# Mutating an antibody Fv against a VRR-NUC domain-containing protein

The target is a VRR-NUC domain-containing protein: MQTRRKRSLSKKTEDITECSPGTGKPLPSEHEEQCAFVSSFRKAFPGVRIIAVPNGGWRDIRTAARLKAEGVCRGVPDLFIPEWGLWIEMKRQKGGAVSDAQKDWLEYLDGIGYGAVVCCGAAEAMNAVLAWREAVKDGCLSIRLG

The starting Fv, numbered sequentially along each chain (H: heavy, L: light; target residues unprefixed): VH: QVQLQQSDAELVKPGASVKISCKASGYNLTYFSIHWVKQKPEQGLEWIGYIKIQIDDTKYNEKFKGKATLTADKSSSTAYMQLNSLTSEDSAVYFCKMNAAGYWGQGTTLTVSS VL: DIVMTQSQKFMSTSLGNRVSVTCKASQNIDSILAWFQQKPGQSPKTLIYSASNRYSGVPDRFTGSGSGTDFTLTINNVQSEDLAEYFCQQLRNPPYTFGGGTKLEIK

Predicted complex (target, then binder):
């Protein structure tokens, strides 16, 4: 399901990094990649919870102010796995951009001890969670919620 | 426990360049941030910068811009720090660290001597 | 740049005692501070992240506290293996600066 957006990003983003070179084939959307990953994750790790953070686009000033007052923040990563302390920003395989707000959140989360990764497609997201799970099990990363 | 393996100690002449590597045995560093830290005897620790390997995003302490260049090779899962135009002030132990508050590498001693 | 100050460069204690290492930030860093232990001839080892959370494998006798600008690492029941230098690092704003270190000696 495509949410729209209106979004004409008028600011100049000089940090945009593409995740992969193009192919010739149409690639799944970010939404399709996130859905595929969540489905694969739930099959691979039954009983490990994963939640999505609603990062809706702008509508109008009143709606944005209400959502902000309720705690919605721009740039928060798309997915969180509480048991592993891992935040995931989902991007499509090619052409996905990481905004300055997203980079700020990733840096903040890293600084307070969470995992904070950008994943370009569902397959990469599975690889990332496997790497993180092994690091947590081996004591490389210590996450305590609470 | 995880070991961040750094390249061996270096003895170099002033004006040279050196490239220090950082790799985790058995882990793919692509999905972590790698921080670099300088420790001089009796002067403590200085943060140099980080690289997020997956998106090739770097941030530097302004003091080290032009001195240090952080890169990575995704295929070998290895992070690198290059130090240029070396002087005796660059003689130090350099550490990589996996994430902001994670594991530290064993350190690489750099000696710049005429 | 945020200056991190550890006012005591040296501390001396006996086995079994409690010691507190302090770290002060020149501006608010919330709770985004880590503590590291560096034993002689070794690389640093993470003890505490986010001011109060123990890293995996760190004994319960190490506790971290504080927020804002004033932070404390407390070592209860000091053991001989705690002979080390202790550093704080703020991780709130780059450059991510360290304190000058506190060397703990065991009498």
């Amino acid at each position: 399901m495509q949410t729209r957006r209106k979004r004409s990003l008028s600011k100049k983003t000089e940090d945009i990094t593409e995740c992969s070179p193009g192919t010739g084939k149409p690639l799944p959307s970010e939404h399709e990649e996130q859905c595929a990953f969540v489905s694969s994750f739930r099959k691979a790790f039954p009983g490990v919870r994963i939640i999505a953070v609603p990062n809706g686009g702008w509508r109008d000033i009143r709606t944005a102010a209400r959502l902000k007052a309720e705690g919605v923040c721009r740039g928060v990563p798309d997915l969180f796995i509480p048991e592993w302390g891992l935040w995931i920003e989902m991007k499509r395989q090619k052409g996905g951009a990481v905004s300055d707000a997203q980079k700020d959140w990733l840096e903040y989360l890293d600084g307070i001890g969470y995992g904070a990764v950008v994943c370009c497609g569902a397959a990469e997201a599975m690889n990332a969670v496997l790497a993180w799970r092994e690091a947590v099990k081996d004591g490389c990363l210590s996450i305590r919620l609470g | 426990q995880v070991q961040l393996q750094q390249s061996d100690a270096e003895l170099v002449k002033p004006g040279a360049s050196v490239k220090i590597s950082c790799k985790a045995s058995g882990y793919n560093l692509t999905y972590f941030s790698i921080h670099w830290v300088k420790q001089k005897p009796e002067q403590g620790l200085e943060w140099i910068g980080y690289i997020k390997i997956q998106i090739d995003d770097t941030k530097y302490n302004e003091k080290f811009k032009g001195k240090a260049t952080l890169t990575a090779d995704k295929s070998s899962s290895t992070a690198y720090m290059q130090l240029n135009s070396l002087t005796s002030e660059d003689s130090a132990v350099y550490f990589c660290k996996m994430n902001a508050a994670g594991y530290w590498g064993q350190g690489t001693t750099l000696t710049v001597s005429s | 740049d945020i200056v991190m100050t550890q006012s005591q460069k040296f501390m001396s204690t006996s086995l079994g005692n409690r010691v507190s290492v302090t770290c002060k930030a020149s501006q608010n860093i919330d709770s985004i501070l880590a503590w590291f232990q560096q034993k002689p001839g070794q690389s640093p080892k993470t003890l505490i992240y986010s001011a109060s959370n123990r890293y995996s494998g760190v004994p319960d006798r190490f506790t971290g506290s504080g927020s804002g600008t004033d932070f404390t690492l407390t070592i209860n029941n000091v053991q001989s293996e705690d002979l080390a230098e202790y550093f704080c690092q703020q991780l709130r704003n780059p450059p991510y600066t360290f304190g000058g270190g506190t060397k703990l000696e065991i009498k």

Every structure and outcome here is a computer prediction, with nothing measured in a lab.

## H:Y31N

H:Tyr31 rests against Glu124, Asn127 and Ala128 on a target helix. Is H:Y31N worth making?

Not for binding; no change is expected. The asparagine keeps Ala128 and reaches Val117, while nearby binder residues add contacts that may offset the missing ring. The starting design remains the incumbent, the best so far.

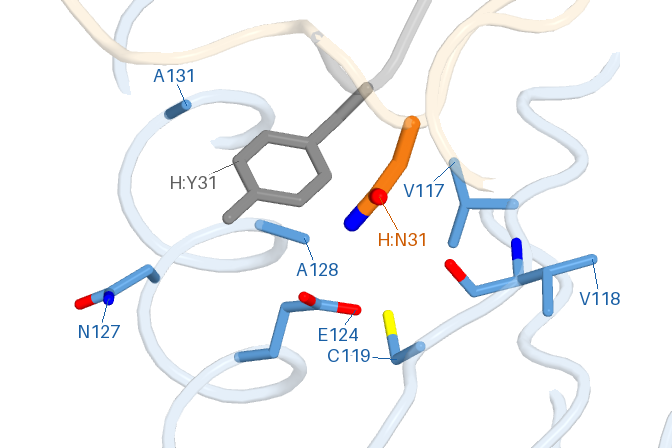
H:Y31N near Val117, Glu124, Asn127 and Ala128, with the old side chain gray, the new one orange and target residues blue. Here and below, any dashes link polar atoms that lie close in one sampled model; the text follows the consensus of the predictions, so the two can differ.

## H:D57W/H:N99G

H:Asp57 forms a salt bridge with Lys103, and H:Asn99 grazes Asp110, Trp132 and Leu141. Is H:D57W/H:N99G expected to enhance or reduce affinity?

It is expected to do neither. Tryptophan lies against Lys103 and Glu107, perhaps making up in packing for the lost charge pair, while glycine only brushes Asp110. The incumbent stays.

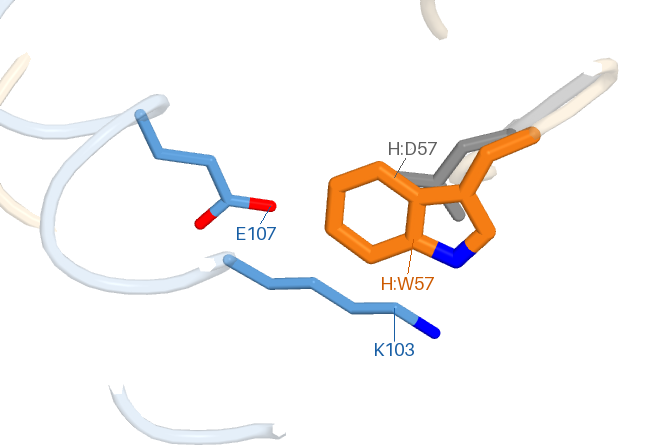
H:D57W beside Lys103 and Glu107.

## L:S50R/L:Y55L

L:Ser50 just reaches Ile112, while L:Tyr55 hydrogen-bonds to the Cys140 backbone and leans on Leu141 and Ser142. Is L:S50R/L:Y55L an improvement over the incumbent?

No, predicted binding is on par, and neither mutation is kept. Arginine meets Ile112 and bonds to its backbone, but leucine retains only a faint contact with Ser142. The gain and loss may cancel, or both may be minor.

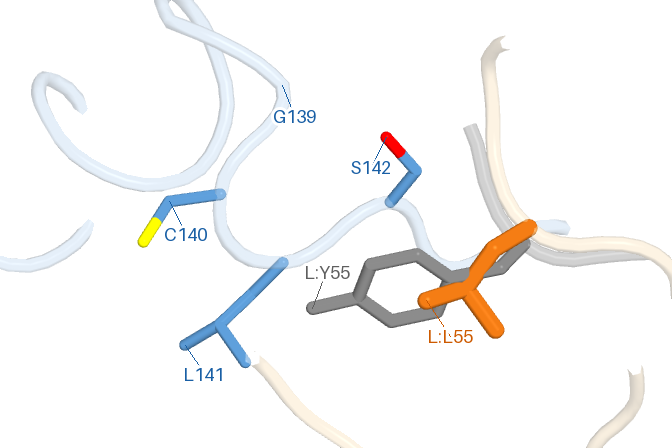
L:Y55L with Cys140, Leu141 and Ser142.

## H:N28D/H:K52L

H:Asn28 has no lasting target contact, and H:Lys52 skims Leu106, Asp110 and Ala116. Does the H:N28D/H:K52L design hold the target as well as before?

Yes, and it is predicted to hold even better, becoming the incumbent. Aspartate only grazes Ala131 and leucine has no consistent partner, so their own contacts do not explain the gain. The effect may be indirect, as H:Gln54 now meets Val118 and H:Ile55 meets Val98.

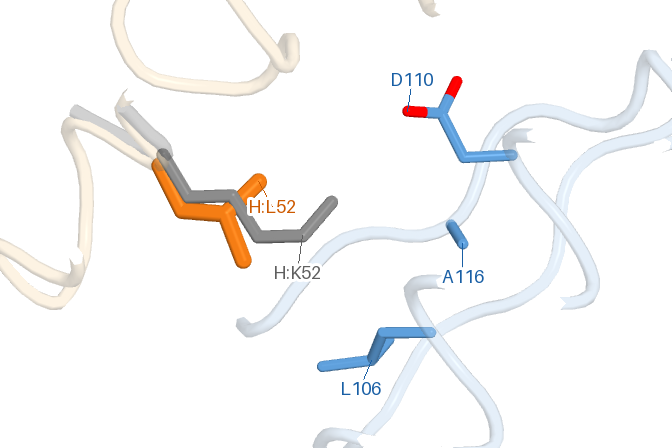
H:K52L near Leu106, Asp110 and Ala116.

## H:S33D

H:Ser33 hydrogen-bonds to Asp110. How would H:S33D change engagement with the target?

It weakens the modelled engagement and is dropped. The hydrogen bond gives way to two negative carboxylates sitting close together, which probably repel each other.

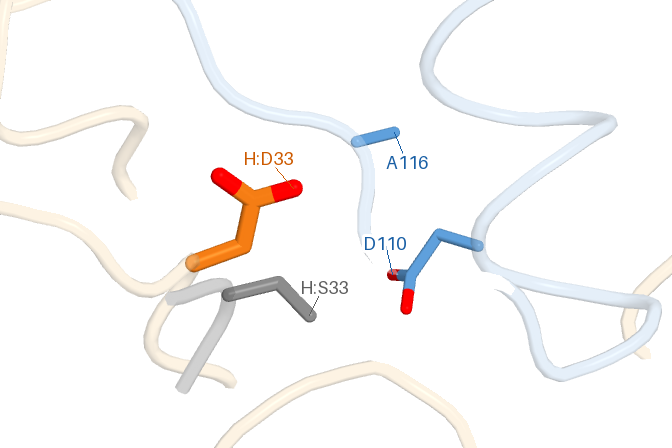
H:S33D beside Asp110 and Ala116.

## H:A100H/L:S50V

H:Ala100 sits against Asp110 and makes a backbone hydrogen bond with it; in the incumbent, L:Ser50 bonds to the Ile112 backbone. Can you tell whether H:A100H/L:S50V improves or worsens binding?

It worsens predicted binding, so the incumbent stands. Histidine lies against Gly115 and Trp132 instead of Asp110, and valine touches Ile112 with no hydroxyl to offer. Either lost hydrogen bond could be responsible, even though H:Asn99 picks up a bond to Asp110.

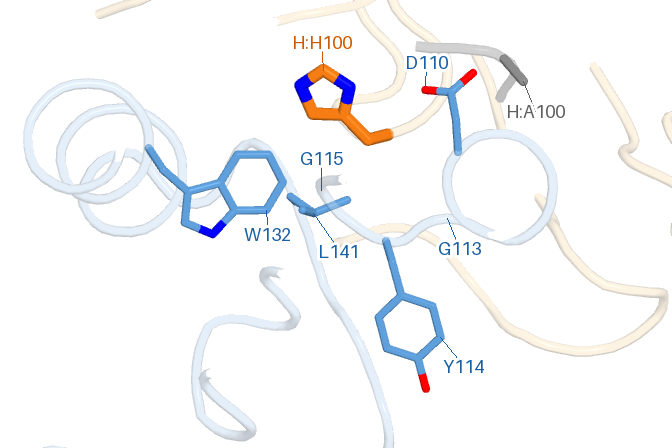
H:A100H near Asp110, Gly115 and Trp132, with the old binder laid onto the new pose.

## L:Y55H

L:Tyr55 touches Cys140 and hydrogen-bonds to its backbone. Would L:Y55H be worth it?

Not for binding, which is expected to stay level. Histidine bonds to the backbone of Leu141 and Ser142 instead, apparently an even trade along the same target loop. The incumbent keeps its tyrosine.

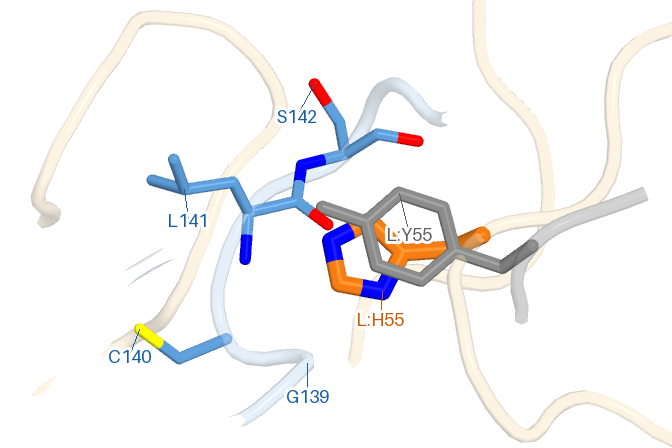
L:Y55H alongside Cys140, Leu141 and Ser142.

## H:F32V/H:Y103N

H:Phe32 nestles against Ala131, Trp132 and Ala135. H:Tyr103 covers Gly139 and Cys140 and bonds to the backbone of Asp138 and Gly139. Should H:F32V/H:Y103N enhance or reduce affinity?

It is expected to reduce affinity sharply and is discarded. Valine falls short of the helix, and asparagine keeps only Cys140. Losing aromatic packing and backbone hydrogen bonds is the likely cost, though each mutation's share is unknown.

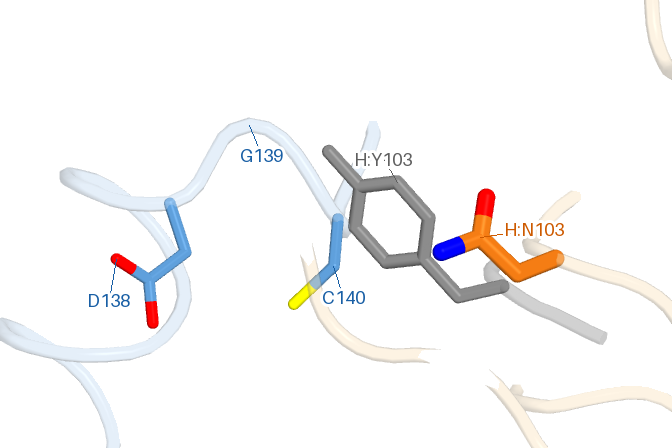
H:Y103N with Asp138, Gly139 and Cys140.

## H:Y31N/L:N53W

H:Tyr31 now contacts Asn127 and Ala128, while L:Asn53 has no regular partner. Does H:Y31N/L:N53W improve on the incumbent?

No, its computed binding is comparable, and it is set aside. H:Asn31 meets Val117 and Ala128 and bonds to the Val118 backbone, while tryptophan spreads over Arg144, Leu145 and Gly146. That end of the target chain may be too mobile to reward extra contact.

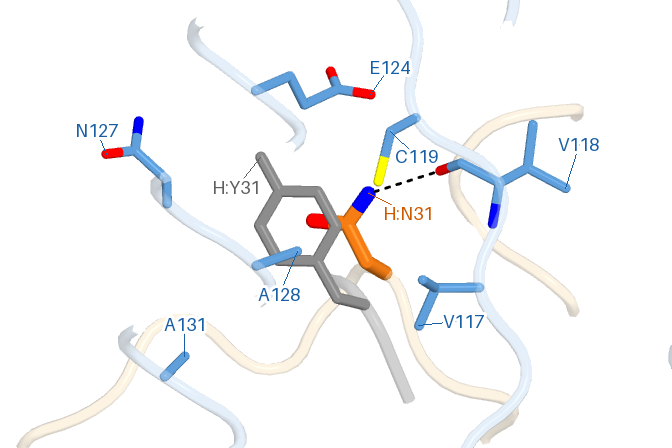
H:Y31N near Val117, Val118, Asn127 and Ala128.

## H:D57W/L:Y49N

H:Asp57 pairs with the charge of Lys103, and the framework residue L:Tyr49 lies against Gly113 and Leu141. Does the H:D57W/L:Y49N design still hold on as well?

Yes, and better still in the prediction, making it the new incumbent. Tryptophan stays against Lys103 without the salt bridge, and asparagine lightly touches Gly111, Ile112, Gly113 and Ser142. H:Val2 and H:Met98 gain contact with Cys140, so removing the tyrosine may let the interface settle. H:D57W looks neutral alongside H:N99G, but neither mutation here is tested alone.

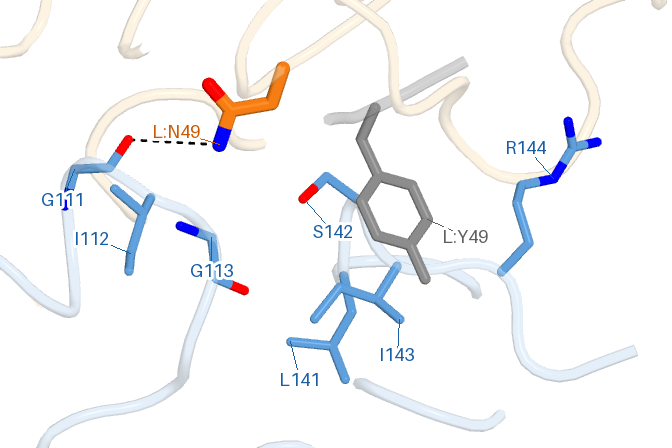
L:Y49N near Ile112, Gly113, Leu141 and Ser142.

## H:A100R

H:Ala100 still has its close contact and backbone hydrogen bond with Asp110. What would H:A100R do to engagement?

It greatly weakens predicted engagement, and alanine stays. Arginine forms a salt bridge with Asp110, but the backbone bond disappears, and H:Val2 and H:Met98 lose Cys140. Together with the histidine design, this suggests that a bulky side chain disrupts the fit here, even with a complementary charge.

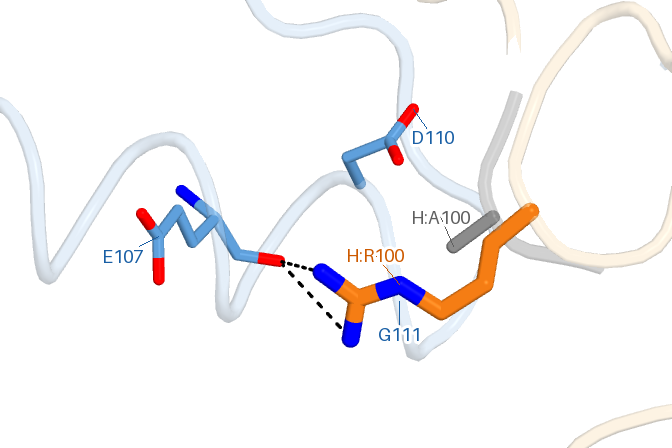
H:A100R beside Glu107, Asp110 and Gly111.

## L:I32V

L:Ile32 presses against Tyr108 and Ile112. Does L:I32V improve binding or worsen it?

Neither; it looks neutral in the prediction and is not adopted. The shorter valine loses Tyr108 but keeps Ile112, which may be enough hydrophobic contact for this position.

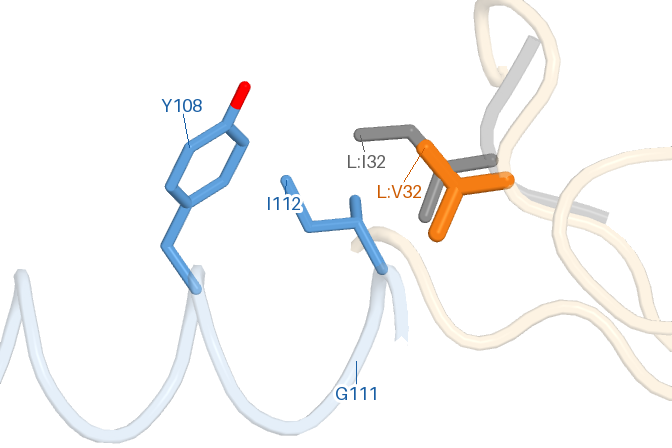
L:I32V with Tyr108, Gly111 and Ile112.

## H:M98W

H:Met98 rests on Cys140. Is H:M98W worthwhile?

Not for binding, where no change is predicted, so methionine remains. Tryptophan adds Trp132, Ala135 and Leu141, but H:Tyr27 loses its packing against Ala135 and Asp138. The larger ring may simply redistribute contact across this patch.

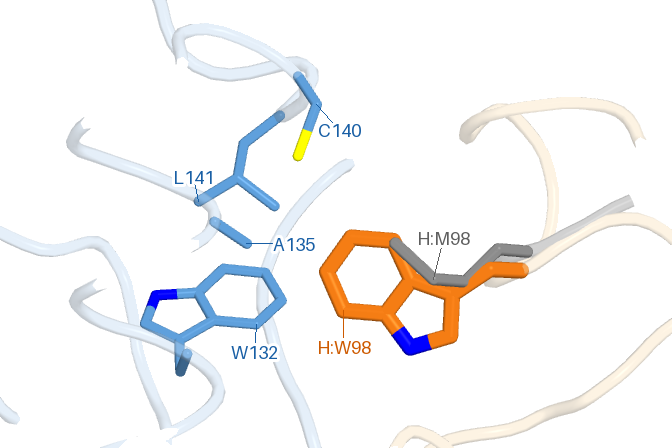
H:M98W among Trp132, Ala135, Cys140 and Leu141.

## H:S33F

H:Ser33 still offers a hydrogen bond to Asp110. Is H:S33F expected to be affinity-enhancing or affinity-reducing?

It is expected to be enhancing, and this design becomes the incumbent. Phenylalanine gives up the bond but lies against both Leu106 and Asp110, and its neighbor H:Phe32 gains Val117. An uncharged ring probably buries more of the helix than serine can, without the repulsion that aspartate brings.

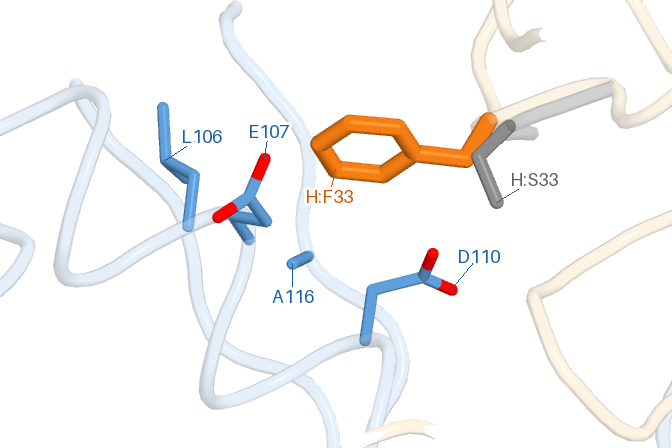
H:S33F near Leu106, Glu107 and Asp110.

## H:Y27N

H:Tyr27 lies along Ala131, Glu134 and Ala135. Is H:Y27N a step up from the incumbent?

No, the two are on par in modelled binding, and tyrosine is retained. Asparagine keeps only Ala131 but hydrogen-bonds to its backbone, possibly compensating for the smaller footprint.

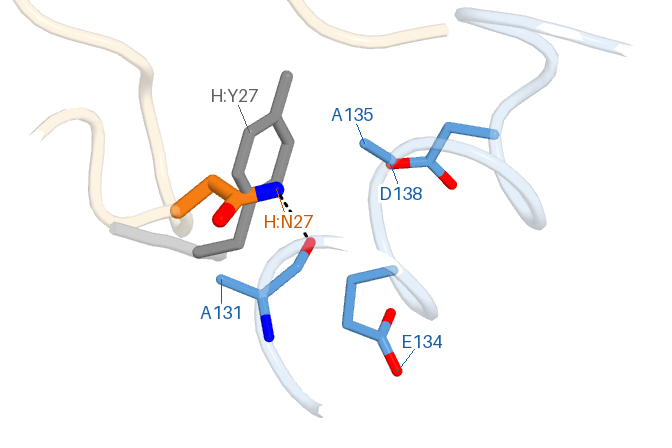
H:Y27N beside Ala131, Glu134 and Ala135.

## L:Y55A

L:Tyr55 now spans Cys140, Leu141 and Ser142. Does the L:Y55A design keep its hold on the target?

Yes, it is predicted to hold just as well, leaving the incumbent in place. Alanine merely brushes Leu141, while H:Tyr103 loses Gly139 and L:Asn49 loses a bond to the Ile112 backbone. The contacts do not explain why these losses cost so little.

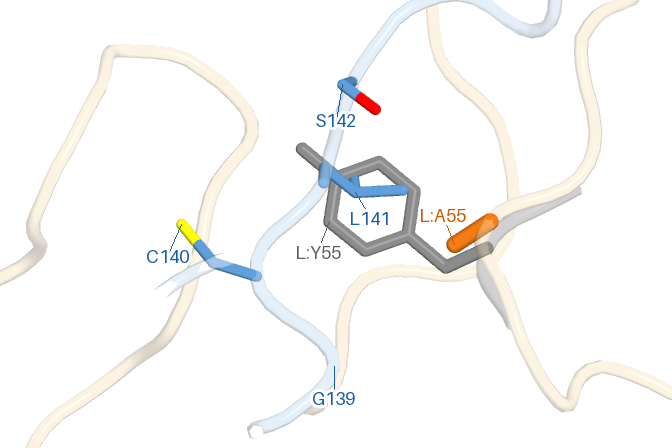
L:Y55A near Cys140, Leu141 and Ser142.

## L:Y55P/L:Y96D

L:Tyr55 covers the same loop, and L:Tyr96 only grazes Glu107. How would L:Y55P/L:Y96D alter engagement?

It leaves computed engagement about the same and is not carried forward. Proline contacts Cys140, and aspartate finds no stable partner. With leucine, histidine and alanine also tolerated in its place, L:Tyr55 seems to contribute little.

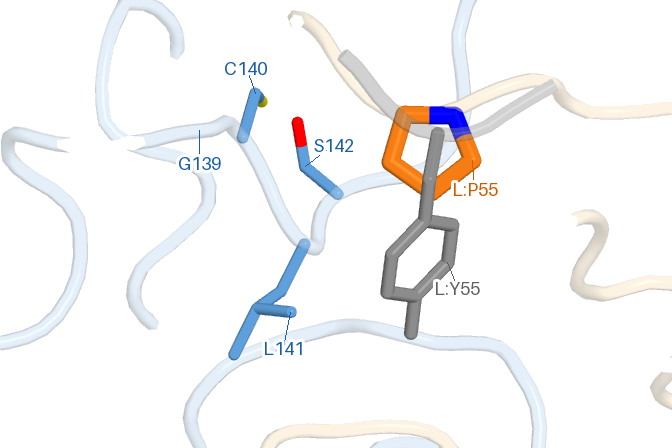
L:Y55P with Gly139, Cys140, Leu141 and Ser142.

## Which design comes out ahead?

The best design carries H:N28D/H:S33F/H:K52L/H:D57W/L:Y49N. It is predicted to bind far better than the start, with a confidently modelled interface.

Its sequence is: VH: QVQLQQSDAELVKPGASVKISCKASGYDLTYFFIHWVKQKPEQGLEWIGYILIQIDWTKYNEKFKGKATLTADKSSSTAYMQLNSLTSEDSAVYFCKMNAAGYWGQGTTLTVSS VL: DIVMTQSQKFMSTSLGNRVSVTCKASQNIDSILAWFQQKPGQSPKTLINSASNRYSGVPDRFTGSGSGTDFTLTINNVQSEDLAEYFCQQLRNPPYTFGGGTKLEIK

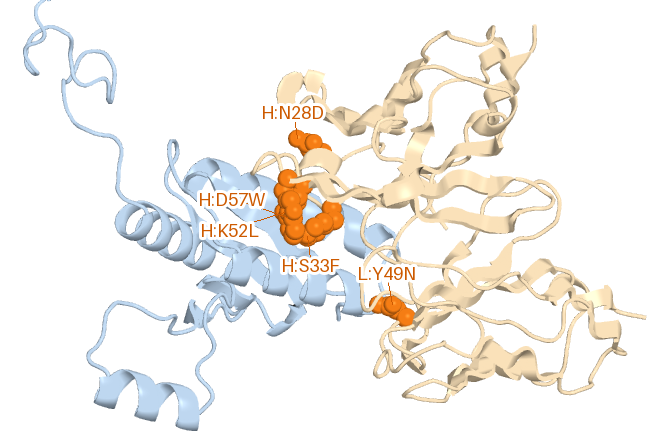
The final complex, with the target pale blue, the binder pale orange and side chains that differ from the start as orange spheres.

## What does this target want from a binder?

The predictions favor a close, uncharged fit around Asp110: a small H:Ala100 that preserves the backbone hydrogen bond, and an aromatic H:Phe33 that also reaches Leu106. They favor keeping the aromatic pair of H:Phe32, against Val117, Ala131 and Trp132, and H:Tyr103, on Gly139 and Cys140. H:His35 bonds to Asp110, and H:Tyr50 and H:Lys59 engage Glu107, though no mutation tests these.

H:Asp28 with H:Leu52, and H:Trp57 with L:Asn49, are favored as pairs, with individual contributions unresolved. H:Tyr27, H:Tyr31, H:Met98, L:Ile32 and especially L:Tyr55 tolerate the replacements tried.

The predictions argue against a negative charge at H:33, a bulky side chain at H:100, and removing the rings of H:Phe32 and H:Tyr103 together.